Researcher: The surface this antibody Fv covers is mostly beta strand, with a neighbouring loop, on a SirA family protein from Actinomycetota.

The target sequence is MTDNVLTVDCSGLSCPEPALAAKKALTSTKSGIVEVLVDSTTSRDNVLRAGKRACWAGEALERDEGGFRVVFRK

The starting Fv is VH: QVQLVESGGGLVKPGGSLRLSCAASGFTFSKTTMNWVRQAPGKGLEWVGRIRSKAFGGTTDHAAPVKGRFAISRDDSENTLYLQMNSLKTEDTAVYYCTTDGMGQYRLVGWPFLVWGQGTMVTVSS VL: DIQMTQSPSSLSASVGDRVTITCRAGQSIIIYLNWYQQKPGKAPKLLIYASRVLESGVPSRFSGSGSGTDFTLTISSLQREDFATYYCQQDARGYSFGGGTKVEIK

Modelled complex:
Amino acid sequence: MTDNVLTVDCSGLSCPEPALAAKKALTSTKSGIVEVLVDSTTSRDNVLRAGKRACWAGEALERDEGGFRVVFRK
Amino acid sequence: QVQLVESGGGLVKPGGSLRLSCAASGFTFSKTTMNWVRQAPGKGLEWVGRIRSKAFGGTTDHAAPVKGRFAISRDDSENTLYLQMNSLKTEDTAVYYCTTDGMGQYRLVGWPFLVWGQGTMVTVSS
Amino acid sequence: DIQMTQSPSSLSASVGDRVTITCRAGQSIIIYLNWYQQKPGKAPKLLIYASRVLESGVPSRFSGSGSGTDFTLTISSLQREDFATYYCQQDARGYSFGGGTKVEIK
């Protein structure tokens, strides 16, 4: 089974755009890895919440260059 | 074709200086974070430092053993990465590679070192 | 700075053998682990990124697995061209490499 690997770059986007983009990616992806890049703690939390609602396990890391990567696996 | 070519290696005495160059082609150099990685003879890989693209502030980071002695710069108009090495020590003896941790146009999950040069040898000895 | 512990440091194997190499991170790196192959006198070559995704052109006998802190590279049937040194490397927070595993002919 081939895993999907997808990065959704939401840098520079403000609420609610990162969470909407994450929801779209996660609902259109059956399984695999989805990484969402965001600029703020608010977007990080909203993206995590959107992933939880889409039944994807999510985890966030702070990026060295600023902002966050939110990683979902299924 | 994506290509990185290092040059400027050679023999230098302890306390000396050397500047390495890395010529890049086949990708959008100005949008890409660039790295230096070194390998002492018979030893493993060691990250030396990076320089970010202008979009990320053009900032640099260095590994602790070289901080304050090495400086990374770039010339986007010439598609060239530089490593200025000062106050060289015998433990800096290594093959030095330039490498890129991703592509500004193509995105992978993470920033793996996708493209490597062939390396240039730096020998620091009396 | 995330310490990467790679084992074994070397191994001897025959063509056709199944080879397993492990890498442990000092703290969780989720899936941000890469594997490289390096032959003598050559630059490293990316094999696997994101713990398990094969880079283009890499033979399917190579596979990666793991998440969190424990990761594995497997070569299902070792070929003559696979005798090389293998490195893991994390890109979750900065960059750091494992110590390498040299795979030698038995």

Modeller: All the complexes are models, so every binding outcome is a prediction rather than a measurement. Numbering runs sequentially along each chain, and binder residues are marked VH or VL.

Researcher: Does VH p.Phe56Lys + VL p.Arg52Thr improve affinity?

Modeller: Yes, predicted affinity improves, and this variant becomes the parent. VL Thr52 only brushes target Ile33, where arginine rested against it. VH Phe56 grazed target Arg63, and lysine now puts a like charge nearby. Neither looks favorable, but the VL Ala92 backbone gains a hydrogen bond to target Arg69, which may contribute.

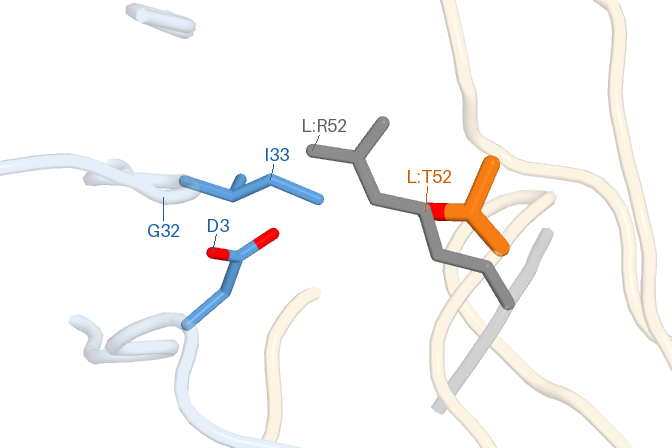
VL p.Arg52Thr near target Asp3, Gly32 and Ile33, with the old side chain gray, the new one orange and target residues blue. Each close-up shows one of several predicted models, with close polar atoms joined by dashes; the text follows the consensus of the predictions, so the two can differ.

Researcher: Is VL p.Tyr32Glu + VL p.Val53Leu tolerated?

Modeller: No, predicted affinity falls sharply, and no reliable binding arrangement emerges. VL Val53 touches target Val5 in the parent. VL Tyr32 hydrogen-bonds to target Glu35 and lies against Leu61, Arg69 and Val71. Glutamate would remove that ring and bring negative charge toward Glu35, a plausible cause.

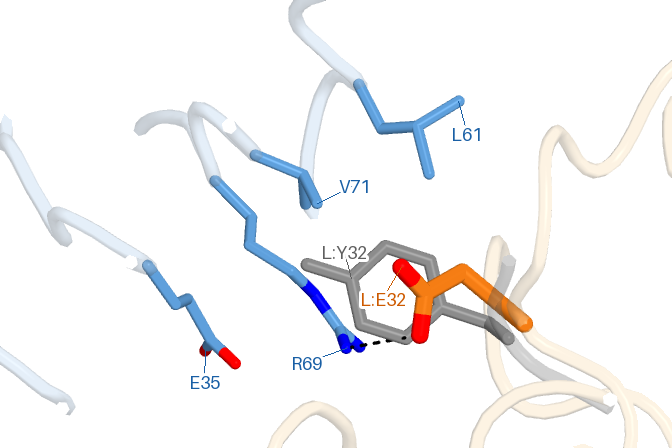
VL p.Tyr32Glu with target Glu35, Leu61, Arg69 and Val71.

Researcher: Is VH p.Val109Leu + VL p.Tyr32Ile harmful or helpful?

Modeller: Very harmful in the prediction, with the binder's placement uncertain. VH Val109 normally meets target Val5 and Glu35, where leucine needs more room. Isoleucine keeps VL position 32 hydrophobic but lacks tyrosine's reach and hydroxyl. Either change could matter.

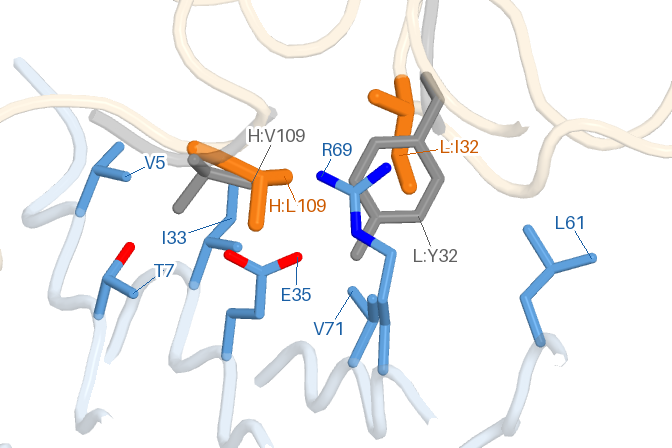
VH p.Val109Leu + VL p.Tyr32Ile amid target Val5, Glu35, Leu61, Arg69 and Val71.

Researcher: I'm considering ordering VH p.Thr32Asn + VL p.Gly94Arg. Does it bind better or worse than the parent?

Modeller: Better, as modelled, so both changes carry forward. Neither residue at VH position 32 makes lasting target contact. VL Arg94 keeps glycine's backbone hydrogen bond to target Asp64, and VL Ile30 additionally reaches target Ala60. Positive charge may suit this acidic loop, although no new salt bridge appears.

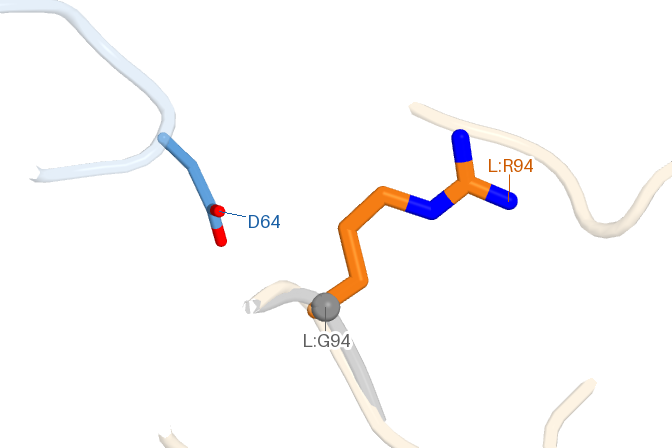
VL p.Gly94Arg beside target Asp64.

Researcher: How's binding affected by VL p.Tyr32Arg + VL p.Ala92Ile?

Modeller: Very negatively, by prediction, and no trustworthy complex forms. Arginine might pair with target Glu35, but it sacrifices the tyrosine ring and would approach positive target Arg69. A bulkier residue at VL position 92 might also disturb its backbone bond to Arg69.

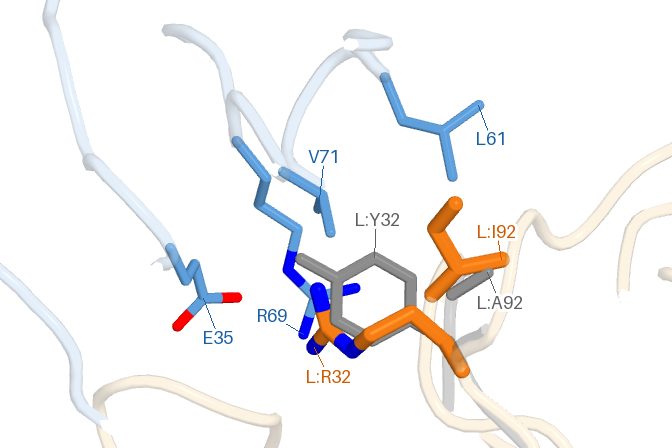
VL p.Tyr32Arg + VL p.Ala92Ile laid onto the parent's pose, with target Glu35, Leu61, Arg69 and Val71.

Researcher: Could you tell me whether VH p.Phe113Glu + VL p.Asp91Asn improves affinity?

Modeller: No, computed affinity drops. VH position 113 makes no persistent target contact either way, and VL Asn91 retains aspartate's backbone bond to target Arg69. Yet the binder shifts. VL Arg93 gains a salt bridge to target Asp64, while VH Val109 leaves Val5 and Glu35, and VH Trp111 leaves Arg69. The changes may disturb the loops' support.

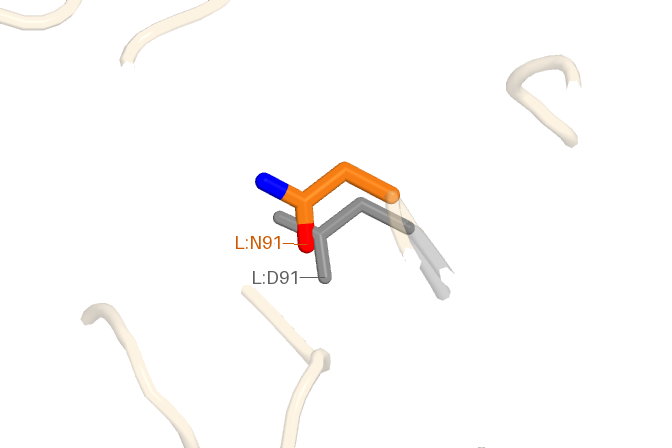
VL p.Asp91Asn, with no target residue close enough to be drawn.

Researcher: Is VL p.Tyr32Met + VL p.Asp91Arg tolerated without loss of affinity?

Modeller: No, a large loss is predicted. Methionine retains target Arg69 and Val71 but gives up Leu61 and the Glu35 hydrogen bond. VL Arg91 forms a salt bridge with Glu35, yet replaces a backbone bond to Arg69 with a nearby like charge. VH Val109 and Trp111 also lose their contacts, and a new bridge from VH Lys56 to target Asp9 apparently cannot compensate.

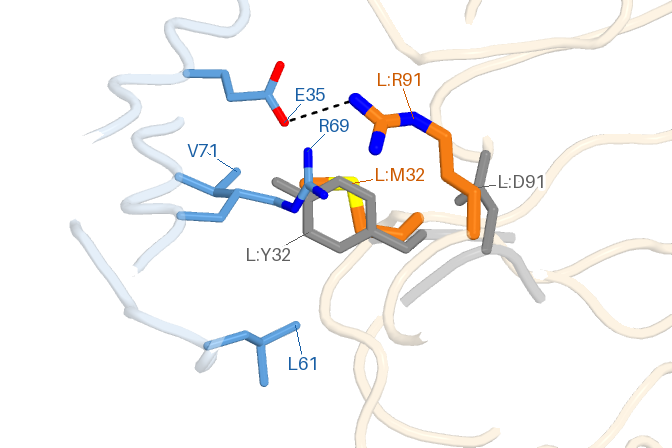
VL p.Tyr32Met + VL p.Asp91Arg with target Glu35, Leu61, Arg69 and Val71.

Researcher: Does VH p.Tyr106Val + VL p.Ile30Leu help or harm the complex?

Modeller: Neither; it is modelled as roughly neutral, so the parent stays. VH position 106 has no stable target contact. VL Leu30 still covers target Glu59, Ala60 and Leu61 but misses Val71, while hydrogen bonding to target Arg73 passes from VL Ser67 to VL Ser51 and Gly66. A similar aliphatic side chain seems acceptable here.

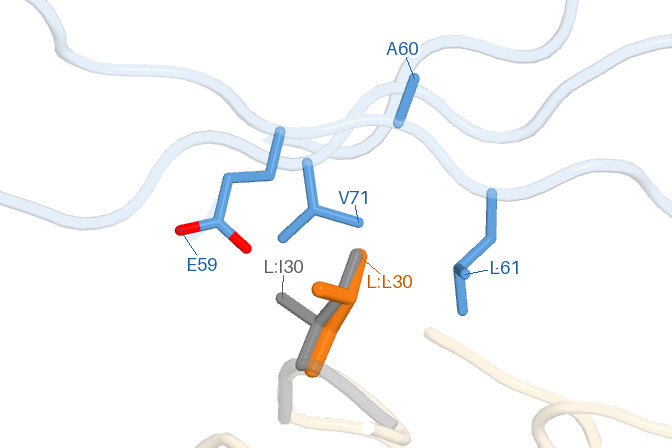
VL p.Ile30Leu against target Glu59, Ala60, Leu61 and Val71.

Researcher: Before I order VH p.Tyr106His + VL p.Val53Ile, does it bind better or worse?

Modeller: About the same in the prediction, and it is not kept. VH His106, like tyrosine, does not engage the target. The larger VL Ile53 adds target Ile33 to its Val5 contact, while VH Trp111 loses target Arg69 and VH Lys56 moves clear of Arg63. These effects may cancel or simply be small.

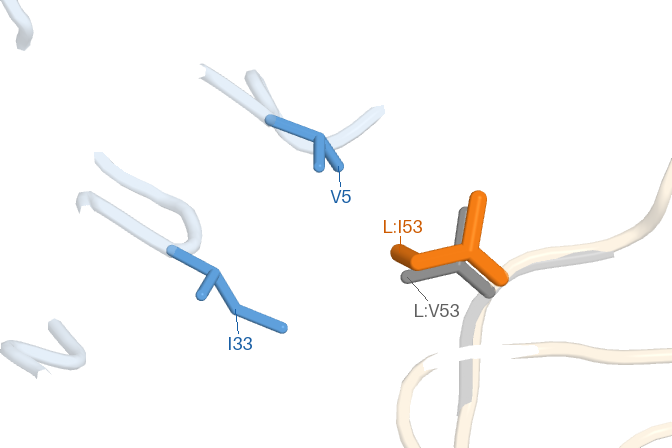
VL p.Val53Ile beside target Val5 and Ile33.

Researcher: What does VH p.Trp111Tyr + VL p.Ile29Gln do to binding?

Modeller: It is predicted to weaken it greatly, leaving no dependable placement. VH Trp111 lies against target Arg69 in the parent, and VL Ile29 just skims Leu61. The Arg69 contact disappeared harmlessly in the previous variant, so I suspect the smaller ring or the polar glutamine unsettles the binder's own loops.

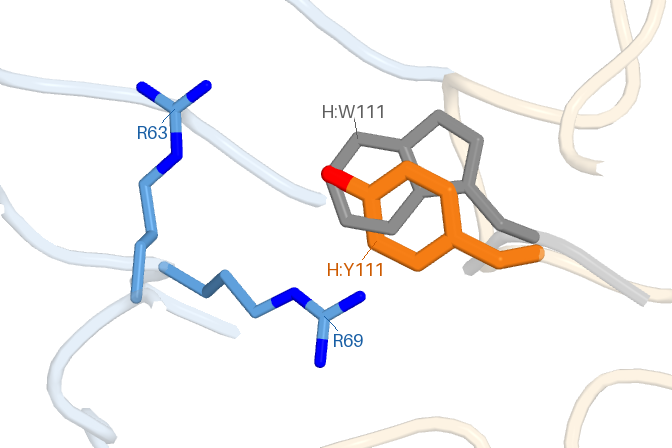
VH p.Trp111Tyr laid onto the parent's pose, near target Arg63 and Arg69.

Researcher: Does affinity improve with VH p.Arg107Tyr + VL p.Ile30Tyr?

Modeller: No, modelled affinity drops steeply. VH position 107 loses its faint contact with target Val5. VL Tyr30 keeps target Glu59 and Leu61 but loses Ala60 and Val71. Leucine also lost Val71 without penalty, so the ring's bulk or the Ala60 loss is a likelier cause, unless the VH change is responsible.

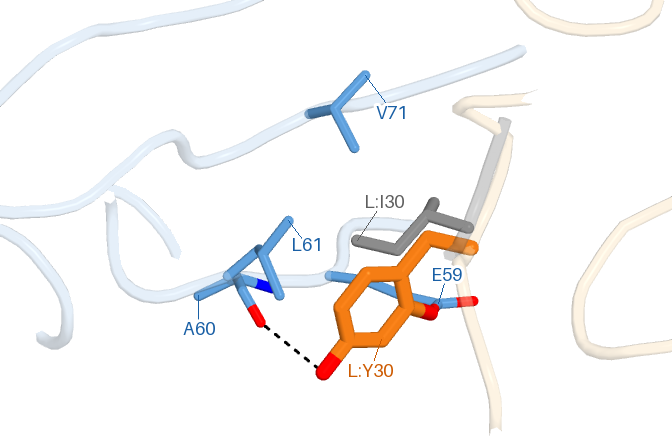
VL p.Ile30Tyr with target Glu59, Ala60, Leu61 and Val71.

Researcher: Can the binder tolerate VH p.Arg50Ile + VL p.Ser28Ala + VL p.Ile30Gln?

Modeller: No, much of the predicted affinity is lost. Isoleucine removes the VH Arg50 salt bridge to target Asp64, and VL position 28 loses a glancing contact with Leu61. VL Gln30 hydrogen-bonds to the target Ala60 backbone but gives up nonpolar contact with Ala60 and Val71. Both the missing bridge and the added polarity could hurt.

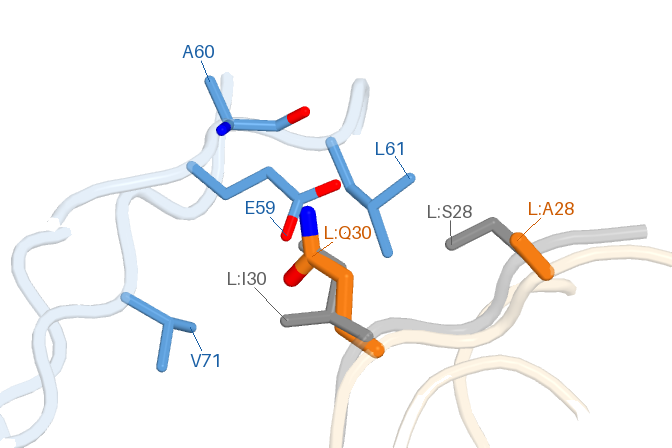
VL p.Ser28Ala + VL p.Ile30Gln near target Glu59, Ala60, Leu61 and Val71.

Researcher: Is VH p.Gly110Arg + VL p.Ile31Trp helpful or harmful?

Modeller: Strongly harmful, as computed. VH Gly110 sat lightly against target Glu35 and Arg69; arginine bridges to Asp64 but presses a like charge against Arg69. VL Trp31 adds target Ile33 to isoleucine's Val71 and Arg73 contacts. The binder moves, and VH Val109 loses Glu35, suggesting that the extra bulk displaces it despite the new contacts.

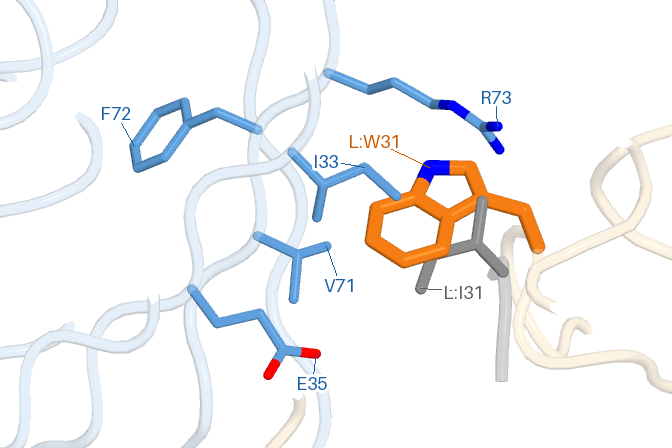
VL p.Ile31Trp with target Ile33, Glu35, Val71, Phe72 and Arg73.

Researcher: If I order VH p.Gly110Glu + VL p.Arg93Ala, should it bind better or worse?

Modeller: Worse; predicted binding drops. VL position 93 only grazes target Asp64, before and after. VH Glu110 brings negative charge near target Glu65, the binder shifts, and VH Val109 slides from target Val5 to Leu37. Both charges at VH position 110 accompany a shift, so glycine's small size may be what matters.

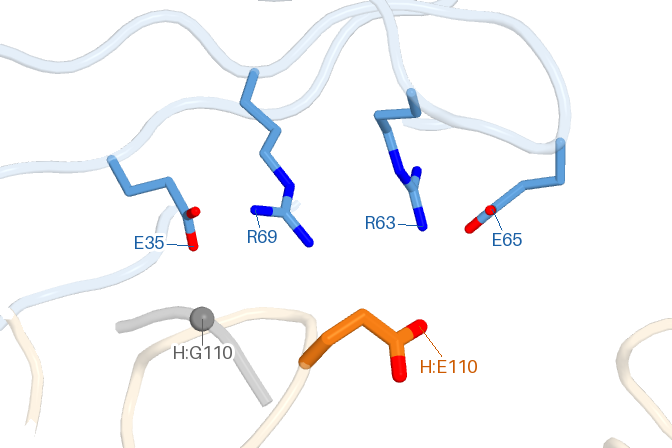
VH p.Gly110Glu among target Glu35, Arg63, Glu65 and Arg69.

Researcher: How's binding affected by VH p.Met103Ile + VH p.Gln105Arg + VH p.Val109Pro?

Modeller: Positively, in the prediction, and all three changes are kept. VH positions 103 and 105 make no sustained target contact, old or new. VH Pro109 retains target Val5 and Glu35 while releasing Ile33, and VH Arg107 gains a backbone-to-backbone hydrogen bond with target Thr7. Proline may stiffen the loop in a shape that meets this strand, though its contribution is not isolated.

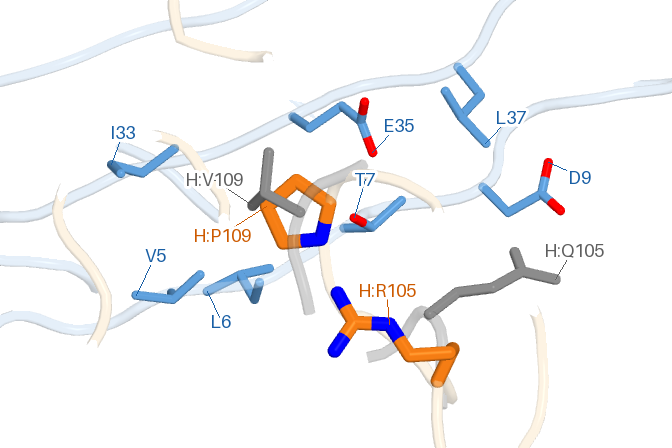
VH p.Gln105Arg + VH p.Val109Pro near target Val5, Thr7, Asp9, Ile33 and Glu35.

Researcher: Which design is best overall?

Modeller: That last variant, which is predicted to bind far better than the start, with a confidently modelled interface. It carries VH p.Thr32Asn + p.Phe56Lys + p.Met103Ile + p.Gln105Arg + p.Val109Pro and VL p.Arg52Thr + p.Gly94Arg.

Its sequence is VH: QVQLVESGGGLVKPGGSLRLSCAASGFTFSKNTMNWVRQAPGKGLEWVGRIRSKAKGGTTDHAAPVKGRFAISRDDSENTLYLQMNSLKTEDTAVYYCTTDGIGRYRLPGWPFLVWGQGTMVTVSS VL: DIQMTQSPSSLSASVGDRVTITCRAGQSIIIYLNWYQQKPGKAPKLLIYASTVLESGVPSRFSGSGSGTDFTLTISSLQREDFATYYCQQDARRYSFGGGTKVEIK

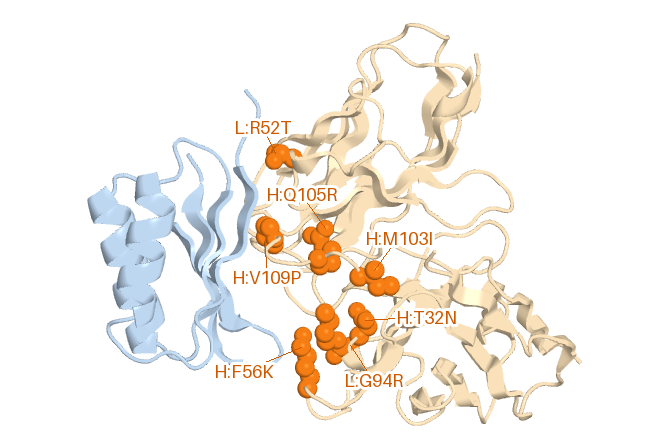
The final complex, with the target pale blue, the binder pale orange and side chains that differ from the start as orange spheres.

Researcher: What does this target want from a binder?

Modeller: The predictions favor tyrosine at VL position 32, covering target Leu61, Arg69 and Val71 while hydrogen-bonding to Glu35. Every variant replacing it fares far worse, although each carries another change. Around it, they favor aliphatic residues: isoleucine or leucine at VL 30, isoleucine at VL 31, and valine or isoleucine at VL 53.

At the target's acidic loop they favor positive partners, with VH Arg50 bridging to Asp64 and VH Arg52 to Glu65. They also favor a compact VH Pro109 against target Val5 and Glu35, and loop shapes that preserve backbone hydrogen bonds: VH Arg107 and Leu108 to target Thr7, VL Asp91 and Ala92 to Arg69, and VL Arg94 to Asp64.

The paired changes suggest avoiding large rings at VL 30 and 31, polar replacements at VL 29 and 30, charged side chains at VH 110, and replacing VH Trp111. An added salt bridge is not enough for better predicted binding when the surrounding fit is lost.